Side-chain edits in a helical minibinder against a Flavobacteriaceae protein

The starting design is a 64-residue minibinder with three helices, set against a polyketide cyclase/dehydrase/lipid transport protein from Flavobacteriaceae. Every structure and binding outcome here is computed, not measured.

Target sequence: MKKQFIHNIEFQTPASSNSVYDFAKNVERRSEWISIIKKVELLDSPITVGSKFKENTNKGTMILEFTELKPNNKVRYKTIESKGLFADINWDIKETNGKSFVHISFSFQAKGFAKIILPLIFNKIKQGINEDIGILQGLLIS

Starting design: DEEEEIEEIIDKGEKKFDSGNFEEKIEVVRELYNALKKYLSSEEAREFKRLIGKTIKEIKEEAQ

Backbone model:
Amino acid sequence: MKKQFIHNIEFQTPASSNSVYDFAKNVERRSEWISIIKKVELLDSPITVGSKFKENTNKGTMILEFTELKPNNKVRYKTIESKGLFADINWDIKETNGKSFVHISFSFQAKGFAKIILPLIFNKIKQGINEDIGILQGLLIS
Amino acid sequence: DEEEEIEEIIDKGEKKFDSGNFEEKIEVVRELYNALKKYLSSEEAREFKRLIGKTIKEIKEEAQ
């Protein structure tokens, strides 16, 4: 079995579950809160399960595919093409007492050279994700 | 600065790894450990050394 490196994020927001779901599904906005992403390009429209998008980052290009979409509840997508780093990102959203509770799982696997590097830098990746989540939370209520 | 040094070490290692045969890829892995361990705490370095051993084993298995 290939090793997965997992980081879990949980937060509350006054944004509705609908707003969070729409934001999570709108992957073109990922460049607004994820510091390493320069541009996101939708390859398929409308966005449904199986739709693909391309991310340009400072470390290269990835293609990802939506694997689960449950309105106001879940958005999931994973890397299908990459030089060596593969992500599976899963948003779970629940609304209770006028607030949304958001859980995001960031799961990473690596091939080739990235297998060597990922264990070394994963703590830095987690720190970067924590900072990115701060920006995301601001965008959700703006 | 420290981040630039780390990035340079990683970039150089990536080029060697991509162009290297099985034995050269293993040598790159050892070189990376030695070059990067000074930027790690004692606990991180020990954990990294264990993961490097596992990575070398996986590289050998893929070559078969």

The binder gathers around a largely hydrophobic target helix. From its first helix, Ile10 lies against target Phe113 and Ile117, and Phe17 covers Gly112, Phe113 and Ile116, while Glu14 and Asp18 form salt bridges with target Lys83. Its second helix brings Val29 to target Ile116 and Leu32 to Phe113. From its third, Phe48, Leu51 and Thr55 meet target Leu120, Pro119 and Ile116 respectively, and Glu58 pairs with target Lys115. Each edit is made in the binder, on the running best, which for now is this design.

What is the verdict on Glu14Lys? It is predicted to be detrimental. The glutamate pairs with target Lys83 and rests on Phe113, whereas the mutant cannot be placed on the target with confidence. A likely reason is that the edit removes a salt bridge and sets one positive charge beside another.

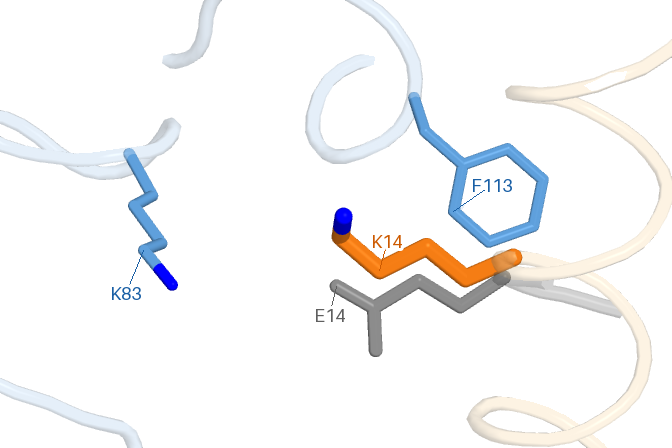
Glu14Lys beside target Lys83 and Phe113, with the old side chain in gray, the new one in orange and target residues in blue. Here and below, any dashes link polar atoms that lie close in one sampled model; some don't hold up in repeat predictions, and the text doesn't count them.

Does the Val28Asp mutant retain less affinity than the running best? Yes, it is predicted to retain less. Val28, in the second helix, has no steady contact with the target, and the mutant's placement is uncertain, so contacts do not explain the loss. A charged residue that is poorly suited to helices may disturb the binder's own fold.

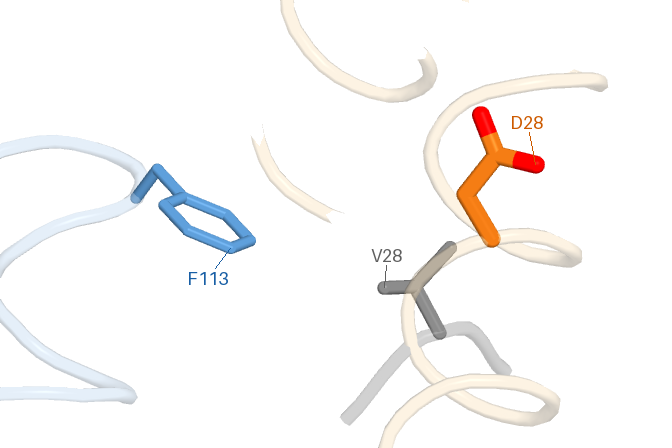
Val28Asp, shown with target Phe113.

What happens to affinity when Glu62Tyr is introduced? Predicted affinity holds about steady. In this design Glu62, near the end of the third helix, makes no lasting target contact, so there may be little to lose. The mutant has no reliable pose to show what the ring does, and the edit is not kept.

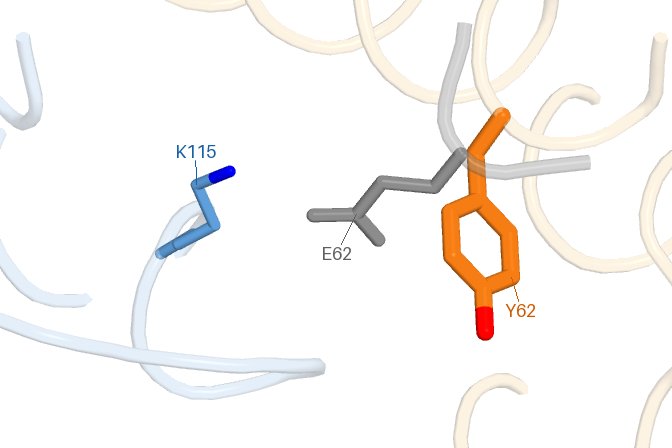
Glu62Tyr near target Lys115, with the mutant laid onto the earlier design's pose.

Is it correct to say that Phe17His outperforms the running best? No, it is predicted to underperform. Phe17 spreads its nonpolar ring over target Gly112, Phe113 and Ile116, and with histidine the complex becomes uncertain. A smaller, more polar ring is probably a poor match for this greasy patch.

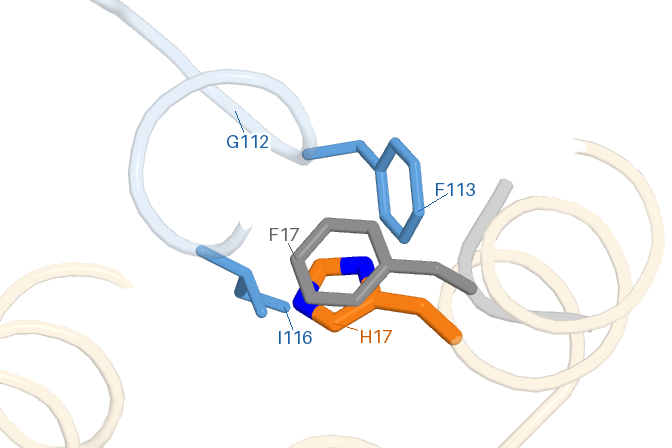
Phe17His with target Gly112, Phe113 and Ile116.

What does Phe17Leu do to binding? It impairs predicted binding. Leucine keeps the position hydrophobic, yet no dependable pose emerges. Taken with histidine, this suggests that the patch around target Phe113 needs the breadth of the phenyl ring as well as its nonpolar character.

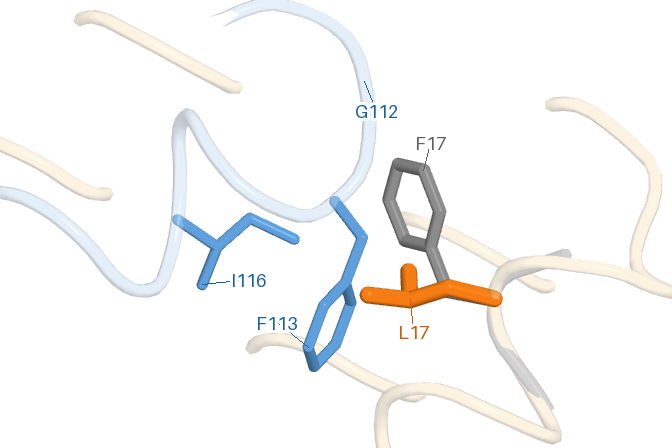
Phe17Leu laid onto the earlier design's pose, with target Gly112, Phe113 and Ile116.

And the verdict on Phe48Leu? Neutral, by prediction. Phe48 leans on target Leu120 from the third helix. Leucine could plausibly supply similar hydrophobic contact, though the mutant's position is too uncertain to confirm it. The starting design remains the running best.

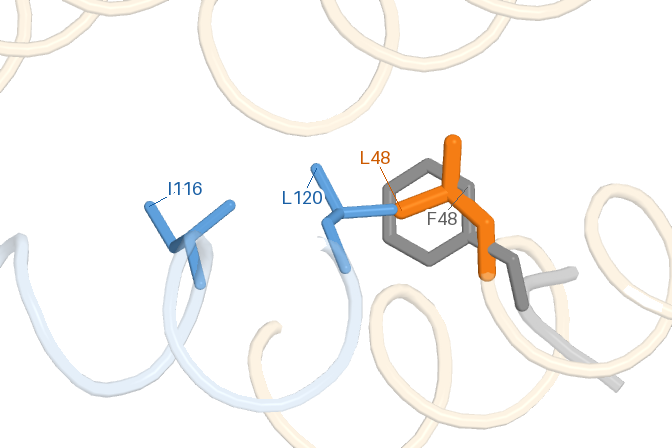
Phe48Leu laid onto the earlier design's pose, with target Ile116 and Leu120.

Does Leu51Asn leave the binder with less affinity than the running best? No, it is predicted to hold more. Leu51 touches target Pro119, while the asparagine has no steady target partner. Elsewhere in the third helix, binder Glu44 gains a hydrogen bond to target Asn123. A polar residue at position 51 may let this helix settle more favorably, but its own contacts do not account for the gain. Leu51Asn is carried forward in the new running best.

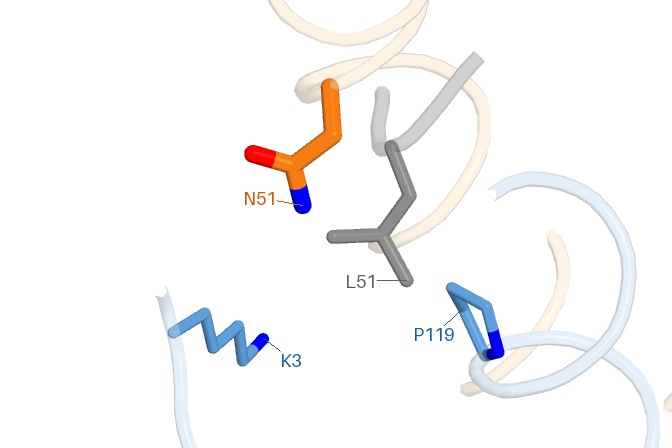
Leu51Asn with target Lys3 and Pro119.

What happens when Phe48Leu is introduced on this new background? Computed affinity stays about level. Here Phe48 reaches target Ile116 and Leu120, and leucine keeps only Leu120. Binder Phe17 also loses touch with target Ile116, and the bond from binder Glu44 to target Asn123 disappears, which cautions against crediting that bond alone for the gain from Leu51Asn. Phenylalanine stays.

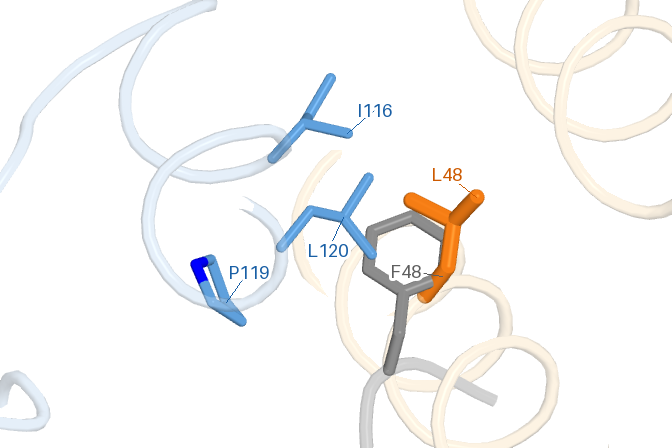
Phe48Leu with target Ile116, Pro119 and Leu120.

Can we say that Phe17Asp outperforms the running best? No, it is predicted to underperform by a wide margin. The ring over target Gly112, Phe113 and Ile116 gives way to a short carboxylate, and the binder finds no convincing placement. Aspartate presumably leaves the patch uncovered and is costly to strip of water.

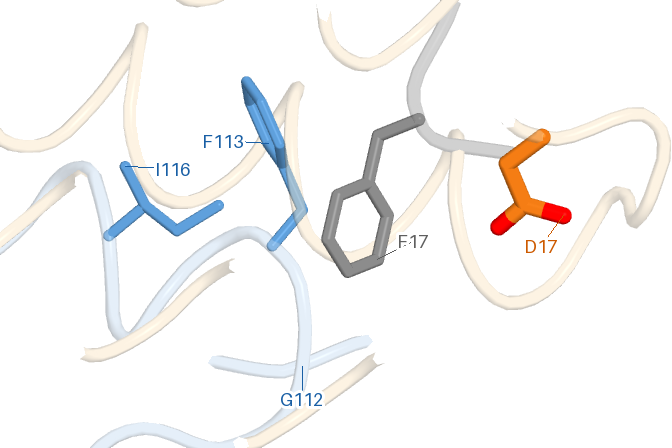
Phe17Asp laid onto the earlier design's pose, with target Gly112, Phe113 and Ile116.

What does Glu62Ala do to binding? It leaves predicted binding essentially unchanged. In the running best, Glu62 now forms a hydrogen bond to the backbone of target Gly112. Alanine gives this up, and binder Phe17 also loses contact with Gly112. These interactions seem to be worth little in this design, and the edit is not adopted.

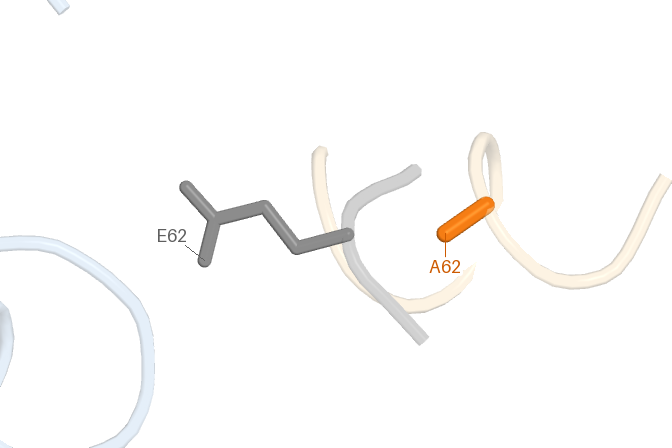
Glu62Ala, with the old binder laid onto the new pose and no target residue close enough to draw.

What is the verdict on Glu14Tyr? Detrimental, as modelled. Glu14 still pairs with target Lys83 and touches Phe113, while the mutant's pose is unresolved. Tyrosine and lysine both remove the negative charge and both fare worse, so the acid, or its more compact shape, probably matters here.

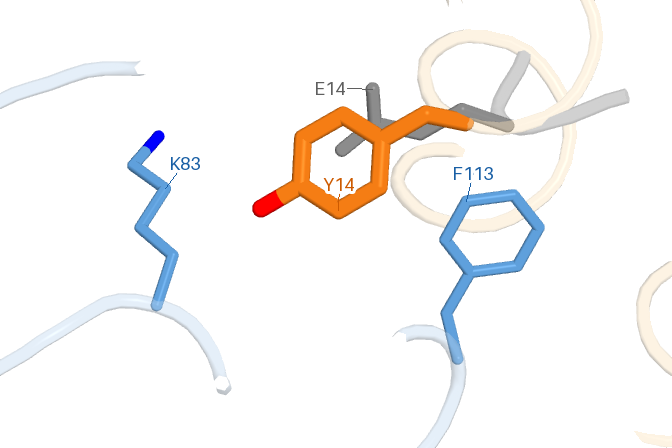
Glu14Tyr with target Lys83 and Phe113.

Does Phe17Leu retain less affinity than the running best, now that Asn51 is in place? Yes, it is predicted to retain far less. Again the ring's fit over target Gly112, Phe113 and Ile116 is exchanged for an uncertain complex. The preference for phenylalanine holds on both backgrounds, which suggests that hydrophobicity alone is not enough.

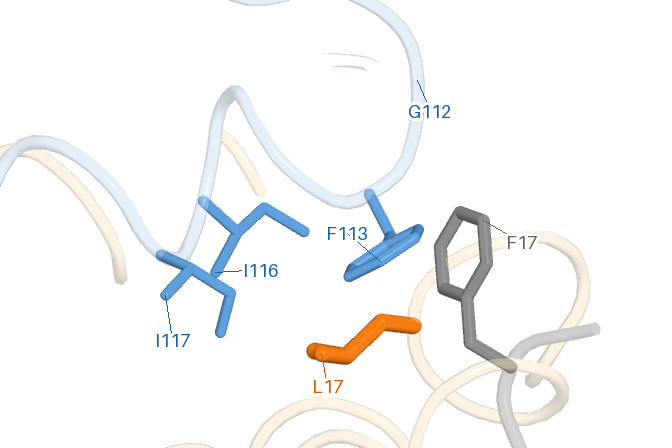
Phe17Leu with target Gly112, Phe113, Ile116 and Ile117.

What happens to affinity when Asp18Tyr is introduced? Predicted affinity rises sharply. The aspartate's salt bridge to target Lys83 is replaced by a tyrosine that lies against target Phe113 and hydrogen bonds to its backbone. Tyrosine likely suits the site because its ring buries nonpolar surface while its hydroxyl can satisfy a backbone group.

The change also spreads. Binder Glu3 gains a salt bridge to target Lys124, binder Tyr39 a backbone hydrogen bond to target Asn123, and binder Thr55 contact with target Lys115, while binder Ile10 and Phe17 let go of target Phe113 and Gly112 respectively. Asp18Tyr/Leu51Asn becomes the running best.

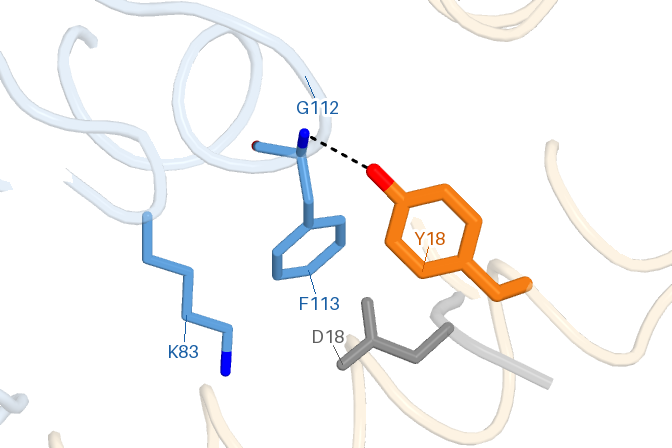
Asp18Tyr with target Lys83, Gly112 and Phe113.

Is it fair to say that Leu36Tyr outperforms the running best? No, its predicted binding is far weaker. Leucine and tyrosine both meet target Leu120 and Ile121 from the second helix, so the local partners do not change. Binder Ile10 and Phe17 regain their earlier contacts, but binder Glu2, Tyr39 and Thr55 lose their links to target Lys124, Asn123 and Lys115 respectively. The bulkier ring may shift the binder on the target. Leucine stays.

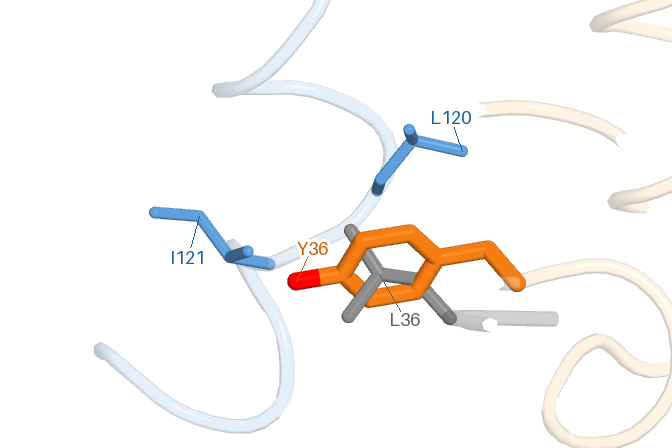
Leu36Tyr with target Leu120 and Ile121.

What does Glu62Ile do to binding? It greatly impairs predicted binding. By now Glu62 has a salt bridge to target Lys115 as well as its bond to the Gly112 backbone, and isoleucine makes neither. The contacts that binder Glu3, Tyr39 and Thr55 gained with Tyr18 also vanish, although binder Glu47 picks up a salt bridge to target Lys3. Tyrosine and alanine may be tolerated in the earlier designs because Glu62 has no salt bridge there, but both the background and the replacement differ, so this is uncertain.

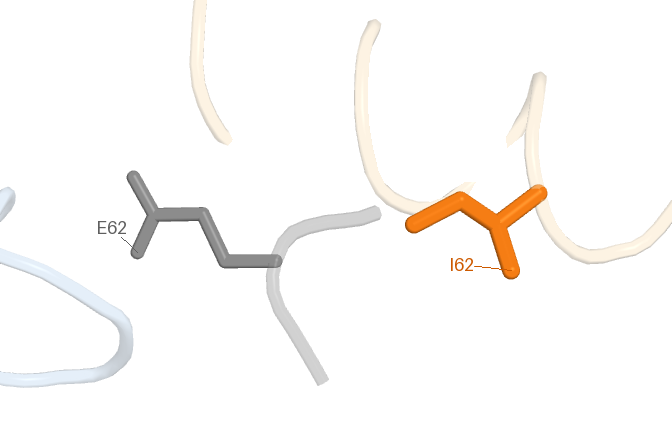
Glu62Ile, with the old binder laid onto the new pose and no target residue near enough to show.

What is the verdict on Phe48Trp? It is predicted to be strongly detrimental. Phe48 now sits against target Ile116, Pro119 and Leu120. Tryptophan keeps Pro119 and Leu120 and hydrogen bonds to the Ile116 backbone, and binder Ile10, Asn51 and Thr55 gain packing. However, binder Glu2 and Glu3 lose their salt bridges to target Lys124, and binder Leu32 parts from target Ile117. Since the smaller leucine is tolerated in earlier designs, the indole may simply be too large, making nearby contacts at the expense of the wider fit.

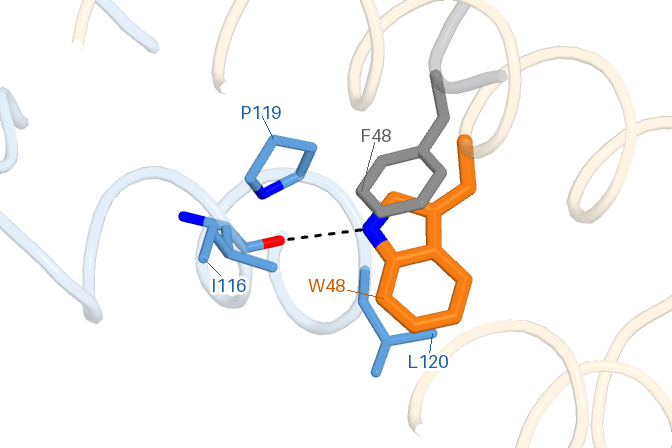
Phe48Trp with target Ile116, Pro119 and Leu120.

The best design overall is Asp18Tyr/Leu51Asn. It has a confidently modelled interface and is predicted to bind far better than the start.

Final design: DEEEEIEEIIDKGEKKFYSGNFEEKIEVVRELYNALKKYLSSEEAREFKRNIGKTIKEIKEEAQ

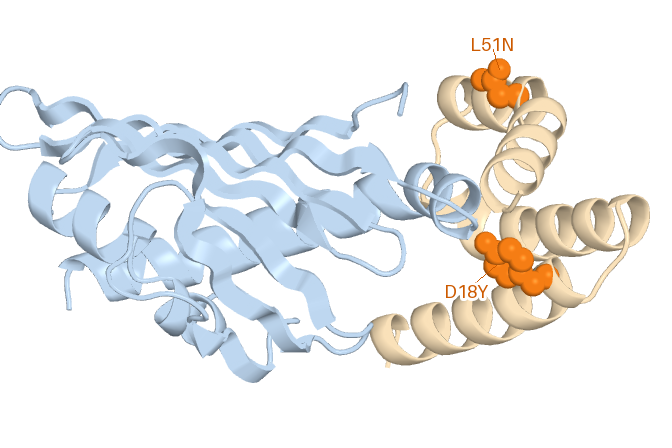
The whole final complex, with the target in pale blue, the binder in pale orange and the side chains from Asp18Tyr/Leu51Asn as orange spheres.

So what does this target want from a binder? The predictions favor aromatic cover around target Phe113: phenylalanine at binder position 17, and tyrosine at 18 to combine packing with a backbone hydrogen bond. Along target Ile116 to Ile121 they favor hydrophobic side chains that fit without crowding, with leucine at binder position 36 and phenylalanine at 48, where leucine also serves in the earlier designs. At binder position 51, asparagine is preferred to leucine despite making no steady contact.

Around this core, the favored design sets acids against target lysines, with Glu2 and Glu3 at Lys124, Asp11 at Lys59, and Glu58 and Glu62 at Lys115. Glutamate also beats lysine and tyrosine at binder position 14, although in the final complex it only rests on target Phe113. In the binder, the predictions argue against smaller or polar residues at 17, aspartate at 28, larger rings at 36 and 48, and isoleucine in place of a salt-bridged Glu62.